User: The target is a HicB family antitoxin from a toxin-antitoxin system of Cyanophyceae, possibly just one domain. Where does this antibody Fv sit on it?

Target: MTNTISHRGYVGQVTIDVEDNCLYAQLINAPKVHFTCEGQTVSELVKSFSSWIDDYIAGFSEAGLDVVQPQVLAAA

Starting Fv: VH: QVQLVQSGAEVKKPGASVKVSCKASGYTFTDYNMSWVRQAPGQGLEWMGVIDRYGATTYAQKLQGRVTMTTDTSTSTAYMELRSLRSDDTAVYYCARIRHFKFDVWGQGTTVTVSS VL: DIQMTQSPSSLSASVGDRVTITCRASEDINDFLSWYQQKPGKAPKLLIYAVSNLQTGVPSRFSGSGSGTDFTLTISSLQPEDFATYYCQQSFNRSTFGQGTKLEIK

Computed backbone of the complex, before any changes:
Amino acid sequence: MTNTISHRGYVGQVTIDVEDNCLYAQLINAPKVHFTCEGQTVSELVKSFSSWIDDYIAGFSEAGLDVVQPQVLAAA
Amino acid sequence: QVQLVQSGAEVKKPGASVKVSCKASGYTFTDYNMSWVRQAPGQGLEWMGVIDRYGATTYAQKLQGRVTMTTDTSTSTAYMELRSLRSDDTAVYYCARIRHFKFDVWGQGTTVTVSS
Amino acid sequence: DIQMTQSPSSLSASVGDRVTITCRASEDINDFLSWYQQKPGKAPKLLIYAVSNLQTGVPSRFSGSGSGTDFTLTISSLQPEDFATYYCQQSFNRSTFGQGTKLEIK
């Protein structure tokens, strides 16, 4: 399946939401980190996903919390 | 020195629109996201949405279709427009700067009164 | 949306008391939990972010704890300036606030 986006090793699985007429991404390769975001286009979705990942890494590092590292997903 | 200064109080009739401004100073405006939060008289805080530093927006489901958040980076100003006003939109409206995921600096609030 | 439920809704306490306020999320918020203080007529003020981290300038008598869905704000020895309304907030996805806890002097 190639319905994914990535940023800094973090992978989001993309799903079409027909009812809300949008795309959403669910983070799939960081254990216990349950994040989703939305966008009207792939470009918007990638920006939102990437922005959240950047904020997560920076914010948790500043707070002295462990940043959950992205897992390498098995090749399909 | 970091400061968010909001526009003045507004009195509106039902069905009208309101646009509140929030002028930022003392920091690099384009490095931070901005959220809007409102508080009806005697009530708690209600998140309205966020505009990120790239201009992408996410709105509270309750307000979807009635709210628009924008920024003007040349003036370091954020805007929130709420349309089709109802009496239950009477509230104090705050802008708040987001550093990653914390709302660390708030504007002074803008009172919007919607009355018949 | 993620629901944030605070307990209690109001609390009376005396200067010097230790108080706790709890906040429960309807689903796991991955430690994206902040606490705010608000006094009448004023904007909210950030106290604690990422569950347990004090914002700059916040006195050490404030502390936060919890994980997953259950979180607690503690004030170890109340001061006169601590009587206010307190809000928890999740900022994980489509941020939401708890309904607030009003802390009053007894």

Model: The site spans a helical stretch from Glu44 to Ala63, the loop from Lys32 to Phe35, and strand residues including Thr36 and Glu38. All structures and effects described here are computed predictions, not measurements. Numbering is sequential along each chain rather than by an antibody scheme, and residues without a heavy or light label are the target's.

User: What happens with heavy Met34 to Leu, light Ile29 to Val and light Phe92 to Leu?

Model: Only light Phe92 has steady contacts, lying against His34, Phe35 and Trp52. The set is predicted to be tolerated, with no clear gain, so the starting design stays. Leucine keeps the first two contacts, suggesting that reaching Trp52 from here is dispensable.

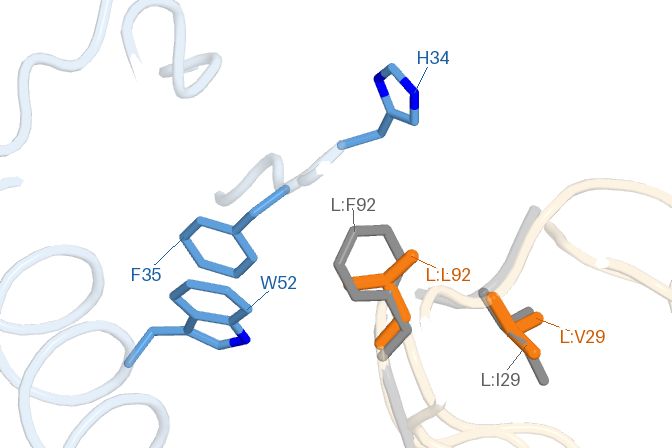
Light Phe92 to Leu and light Ile29 to Val near His34, Phe35 and Trp52, with old side chains gray, new ones orange and target residues blue. Here and below, any dashes link polar atoms that lie close in one sampled model; the description keeps to bonds found in a majority of the models.

User: And heavy Tyr54 to Gln with heavy His100 to Gln?

Model: The tyrosine rests on Ser51, while the histidine hydrogen-bonds to Asp55 and touches Ala58 and Gly59. The modelled interaction gets weaker. No reliable pose emerges, and neither substitution can be blamed alone.

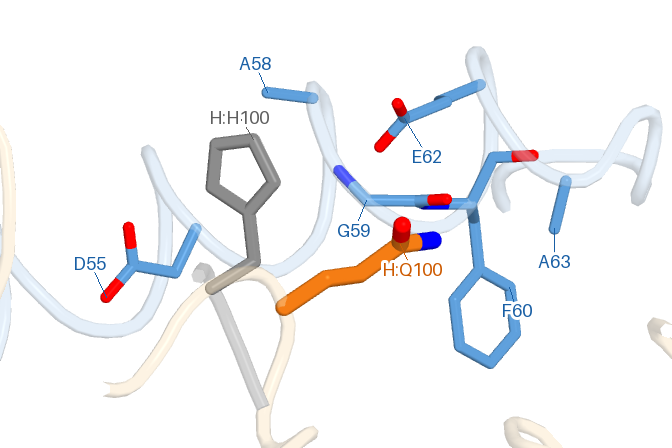
Heavy His100 to Gln, overlaid on the earlier pose near Asp55, Ala58 and Gly59.

User: What about light Asn30 to Gly with light Phe92 to Ser?

Model: The asparagine touches Val33, and the phenylalanine His34, Phe35 and Trp52. This candidate is predicted to be advantageous and becomes the best design so far. Both new residues only graze the target, but the light Asp28 backbone bonds to His34 and light Phe32 reaches Val33, while heavy His100 loses its Asp55 bond. Smaller residues may let the target loop settle closer.

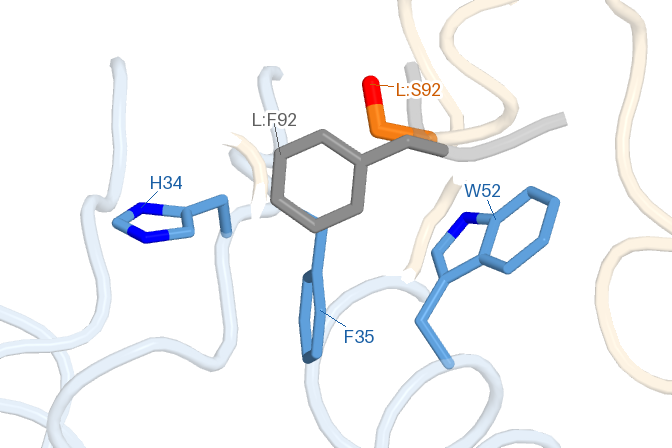
Light Phe92 to Ser beside His34, Phe35 and Trp52.

User: From there, how does heavy Tyr54 to Asn fare?

Model: The ring lies against Lys47 and Ser51, and replacing it weakens the modelled interaction. Asparagine scarcely reaches either, so it is probably too small to cover this part of the helix.

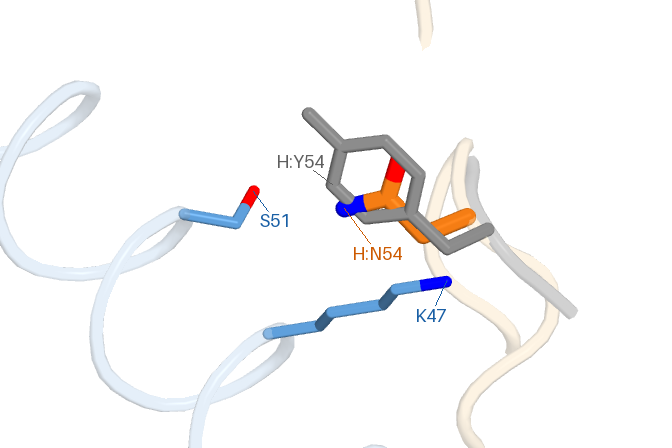
Heavy Tyr54 to Asn beside Lys47 and Ser51.

User: What of heavy Ala56 to Tyr, heavy Ile98 to Gln and heavy Phe101 to Lys?

Model: The alanine touches Glu44, the isoleucine has no steady partner, and the phenylalanine sits against Trp52, Asp55 and Tyr56. The combination is predicted to be very damaging, leaving no dependable pose. Putting a charge among aromatic rings is a plausible cause, though it is not isolated.

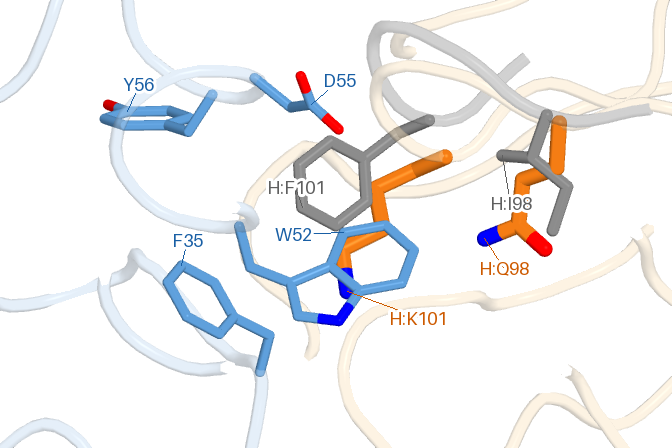
Heavy Phe101 to Lys and heavy Ile98 to Gln, overlaid on the earlier pose near Trp52 and Tyr56.

User: And light Asn93 to Tyr?

Model: The asparagine bonds to the Thr36 backbone and touches Trp52. The modelled interaction gets stronger, and the substitution is carried forward. Tyrosine lies across Thr36 and Glu38 and hydrogen-bonds to the latter. Its ring likely covers the strand while its hydroxyl reaches the carboxylate. Light Ser92 also gains a backbone bond with Thr36.

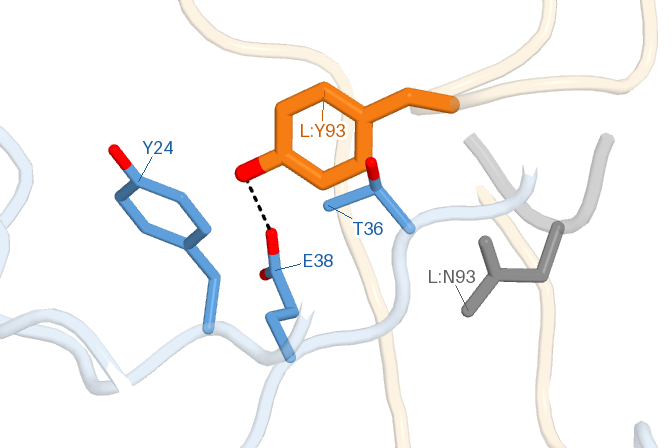
Light Asn93 to Tyr near Tyr24, Thr36 and Glu38, with the old binder overlaid on the new pose.

User: What do light Ile29 to Val and light Ser92 to Phe do?

Model: The isoleucine brushes His34, and the serine bonds to the backbones of His34 and Thr36. The modelled interaction becomes much weaker, with no trustworthy pose. Since valine was tolerated earlier, the likelier problem is that phenylalanine no longer fits the remodelled loop contact.

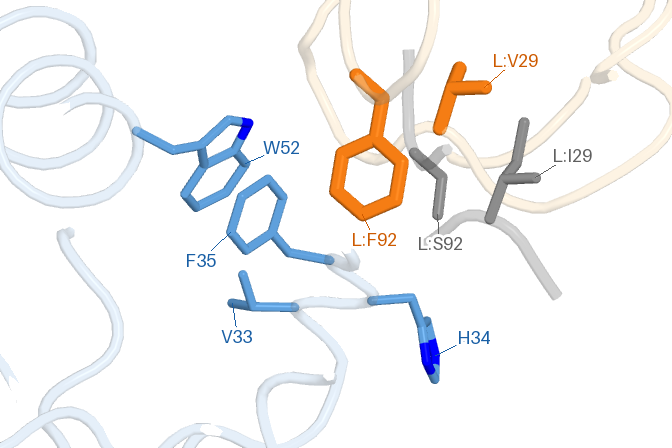
Light Ser92 to Phe and light Ile29 to Val near His34, Phe35 and Trp52.

User: How about light Tyr93 to His?

Model: Tyrosine covers Thr36 and bonds to Glu38. This swap is predicted to be severely damaging. Histidine hydrogen-bonds to Thr36 but misses Glu38, suggesting that the shorter ring cannot span both.

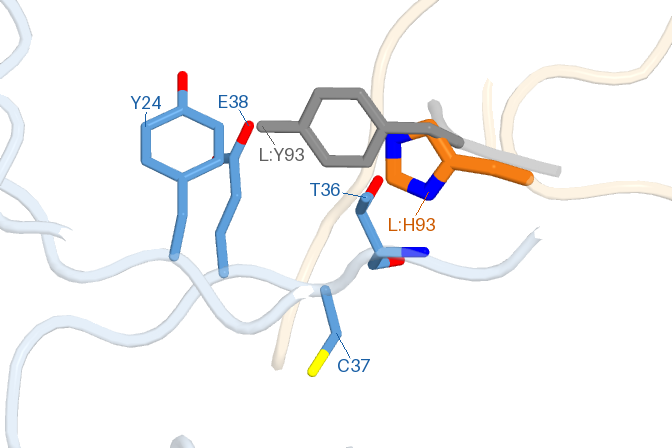
Light Tyr93 to His beside Tyr24, Thr36 and Glu38.

User: And heavy Asn33 to Ile with heavy Phe101 to Asn?

Model: Heavy Asn33 skims Trp52 and Asp55, while heavy Phe101 presses on both and on Tyr56. The candidate's modelled interaction is far weaker, and its placement is uncertain. Lost aromatic packing may be responsible, but the isoleucine could contribute.

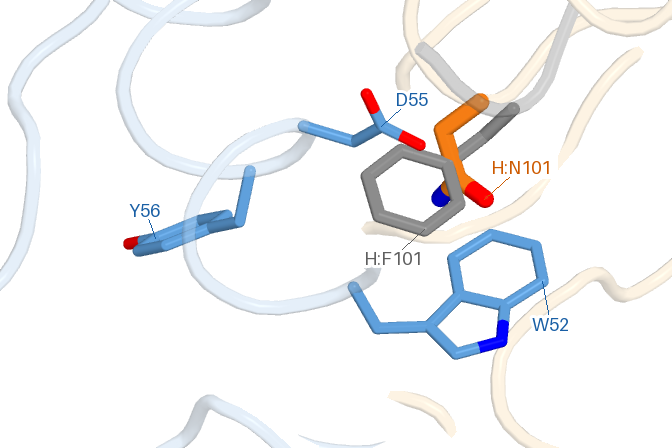
Heavy Phe101 to Asn, overlaid on the earlier pose near Trp52, Asp55 and Tyr56.

User: What does light Asp31 to Gln do?

Model: Aspartate makes only glancing contact with Lys32. The change is predicted to be advantageous and joins the best design so far. Glutamine pairs backbone to backbone with Lys32 and leans on Phe60, while heavy Asn33, heavy Val50 and heavy Ile98 close around Trp52. A longer, neutral side chain probably suits Phe60 better than a carboxylate.

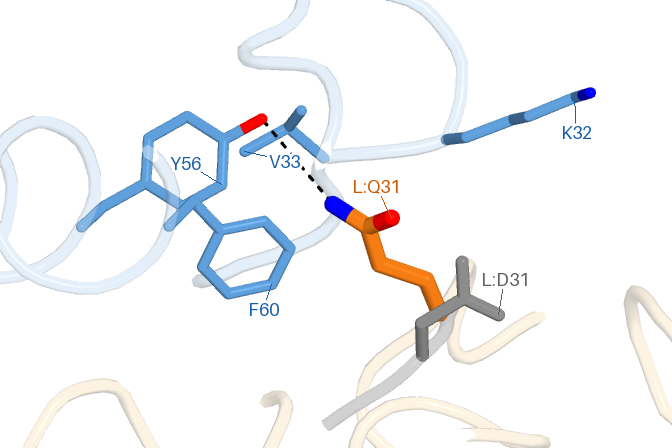
Light Asp31 to Gln beside Lys32, Val33 and Phe60.

User: What about heavy Tyr54 to Glu, heavy Phe101 to Ser and light Tyr93 to Ser?

Model: The first ring touches Ser51, the second Phe35, Trp52 and Tyr56, and the third Thr36 and Glu38. The modelled interaction weakens sharply, and no reliable pose remains. Removing three rings presumably costs too much packing.

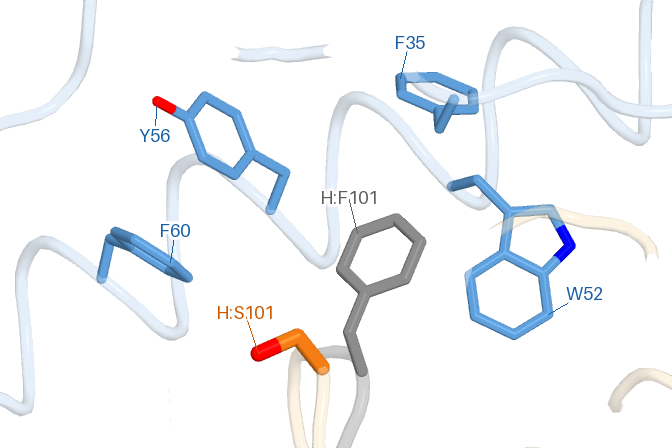
Heavy Phe101 to Ser, overlaid on the earlier pose near Phe35, Trp52 and Tyr56.

User: And light Tyr93 to Ser alone?

Model: Tyrosine still rests on Thr36 and bonds to Glu38. Even alone, the substitution is predicted to be very damaging. Serine bonds to His34 and Thr36, but the pose shifts, Glu38 is out of its reach, and some heavy chain packing on Trp52 disappears. The new bonds apparently cannot compensate.

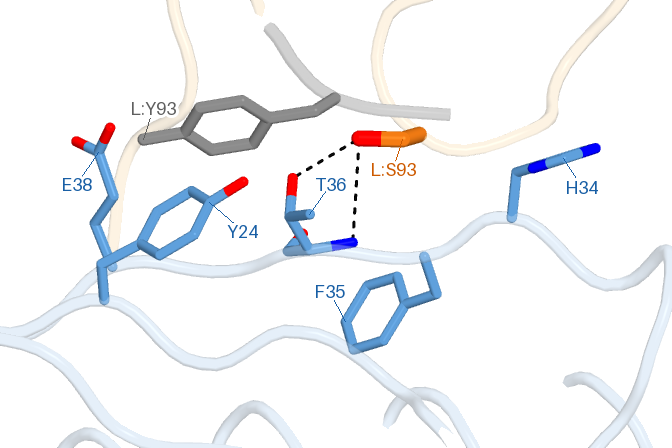
Light Tyr93 to Ser beside His34, Thr36 and Glu38.

User: How do heavy Asn33 to Val and light Arg94 to Tyr fare?

Model: The asparagine meets Trp52, and the arginine forms salt bridges with Asp20 and Glu38. A much weaker modelled interaction results, without a dependable pose. Losing the positive charge beside two acids may matter, although the substitutions cannot be separated.

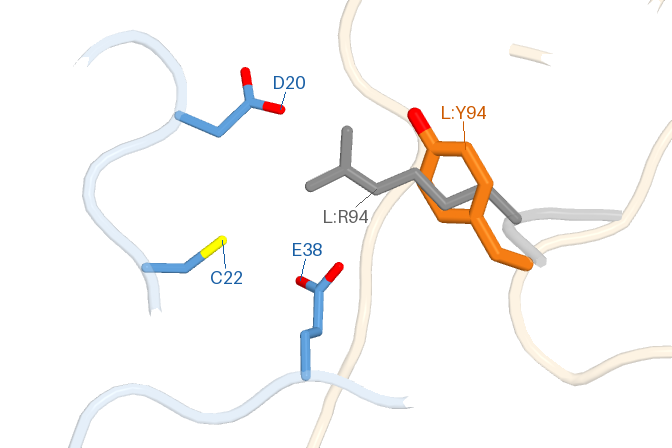
Light Arg94 to Tyr, overlaid on the earlier pose near Asp20 and Glu38.

User: What of heavy Tyr54 to Asn, light Asn53 to Met and light Arg94 to Tyr?

Model: The original residues contact Ser51, Leu65 and the two acids, respectively. This candidate is predicted to be highly damaging. In a shifted pose, methionine touches Ala63 and Leu65, but heavy Asn54 only grazes the helix and light Tyr94 has no steady partner. The lost salt bridges probably add to the cost already seen for heavy Asn54.

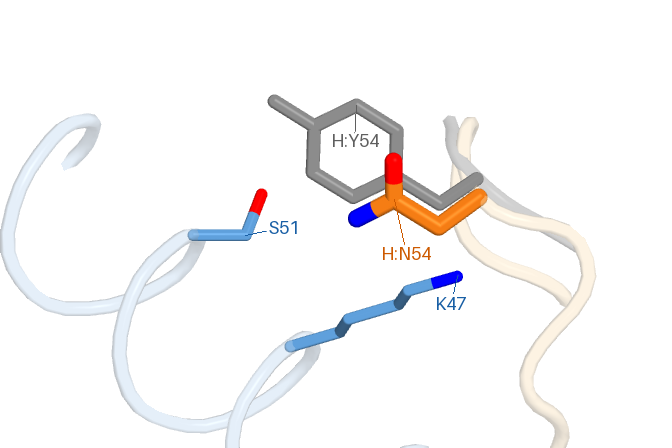
Heavy Tyr54 to Asn near Lys47 and Ser51.

User: And heavy Arg53 to Asn?

Model: Arginine hydrogen-bonds to both the backbone and side chain of Ser51. Without it, the modelled interaction gets far weaker. Asparagine makes no lasting contact, and three heavy chain residues come off Trp52, so arginine's reach may hold this chain against the helix.

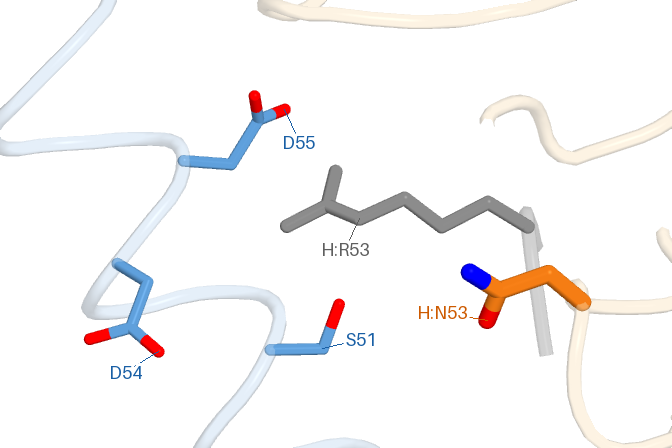
Heavy Arg53 to Asn beside Ser51, Asp54 and Asp55.

User: What happens with light Tyr93 to Arg?

Model: The tyrosine bridges Thr36 and Glu38, and its replacement is predicted to be very damaging. Arginine keeps the Thr36 contact but forms no salt bridge with Glu38. Shape and hydroxyl placement seem to matter more here than complementary charge.

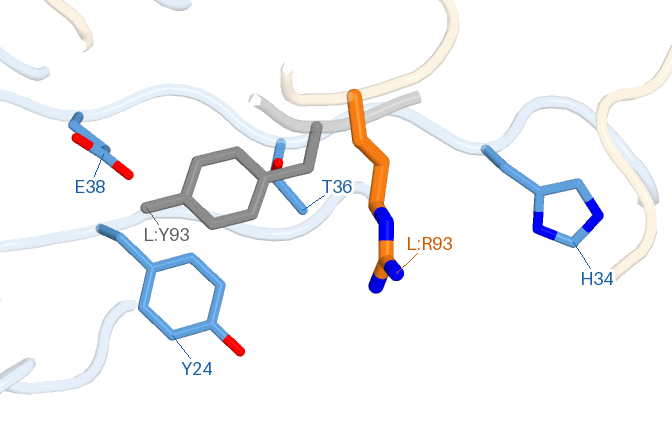
Light Tyr93 to Arg beside Tyr24, Thr36 and Glu38.

User: How about heavy Ile98 to Phe, light Ile29 to His and light Gly30 to Trp?

Model: Heavy Ile98 touches Trp52, both light residues brush His34, and the glycine also skims Lys32. The modelled interaction weakens greatly. Phenylalanine keeps Trp52, histidine meets His34, and tryptophan reaches Val33, Tyr56 and Phe60. However, the pose shifts and heavy Arg53 loses its bond to the Ser51 backbone, so the added bulk may displace better contacts.

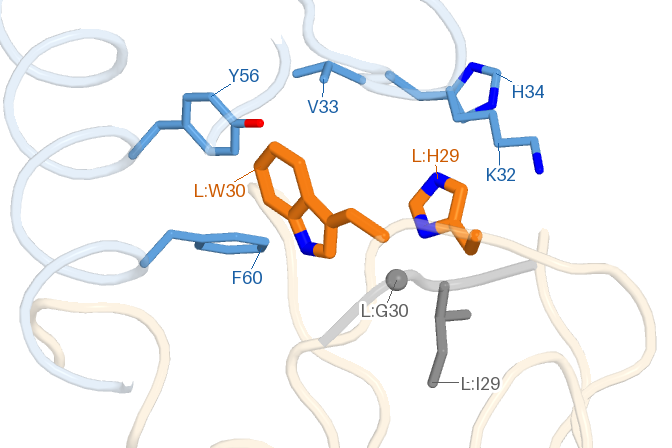
Light Gly30 to Trp and light Ile29 to His near Val33, His34 and Phe60, with the old binder overlaid on the new pose.

User: And heavy Asn33 to Ser, light Ile29 to Val and light Gln31 to Leu?

Model: The asparagine rests on Trp52, the isoleucine grazes His34, and the glutamine contacts Lys32 and Phe60. Together the substitutions strengthen the modelled interaction, and all are kept. Serine hydrogen-bonds to Asp55, and valine still only grazes His34. Leucine retains the Lys32 backbone bond while packing against Lys32 and Phe60. Heavy Asp52 gains a bond to Ser51, though some Trp52 packing is lost. The new polar bonds and the nonpolar leucine may both help, but neither is isolated.

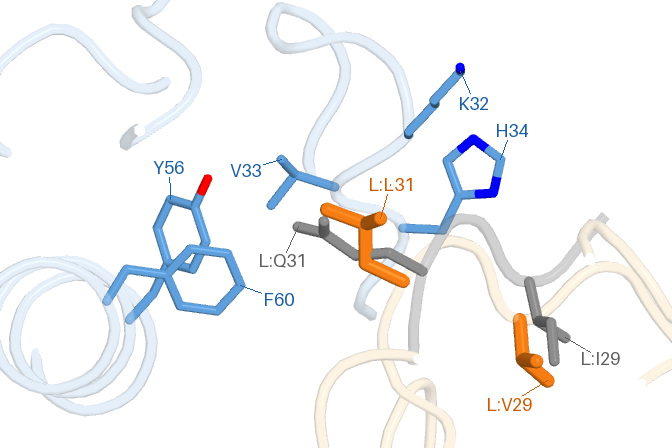
Light Gln31 to Leu and light Ile29 to Val near Lys32, His34 and Phe60.

User: Which design is best overall?

Model: That last candidate, whose modelled interaction is far stronger than the starting design's and whose interface is confidently predicted. It carries Ser33 in the heavy chain, and Val29, Gly30, Leu31, Ser92 and Tyr93 in the light chain.

Final Fv: VH: QVQLVQSGAEVKKPGASVKVSCKASGYTFTDYSMSWVRQAPGQGLEWMGVIDRYGATTYAQKLQGRVTMTTDTSTSTAYMELRSLRSDDTAVYYCARIRHFKFDVWGQGTTVTVSS VL: DIQMTQSPSSLSASVGDRVTITCRASEDVGLFLSWYQQKPGKAPKLLIYAVSNLQTGVPSRFSGSGSGTDFTLTISSLQPEDFATYYCQQSSYRSTFGQGTKLEIK

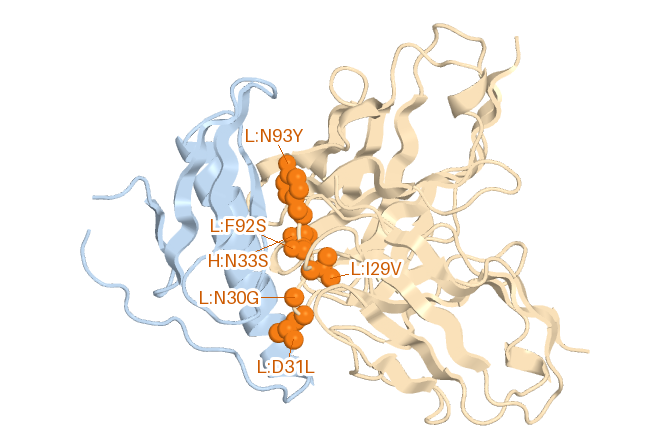
The final complex, with the target pale blue, the binder pale orange and side chains that differ from the start as orange spheres.

User: What does this target want from a binder?

Model: The predictions most directly favor light Tyr93 spanning Thr36 and Glu38, the long heavy Arg53 and broad heavy Tyr54 against the helix, and a neutral residue at light position 31 reaching Phe60. Evidence from combined substitutions also supports an aromatic heavy Phe101 against Trp52 and Tyr56, a positive light Arg94 by Glu38, small residues at light positions 30 and 92, and perhaps a small polar one at heavy position 33 near Asp55.

They disfavor shortening those anchors, putting polar groups in place of heavy Phe101, and crowding the loop around His34. Extra local contacts are a poor guide when they come with a shifted pose and losses elsewhere.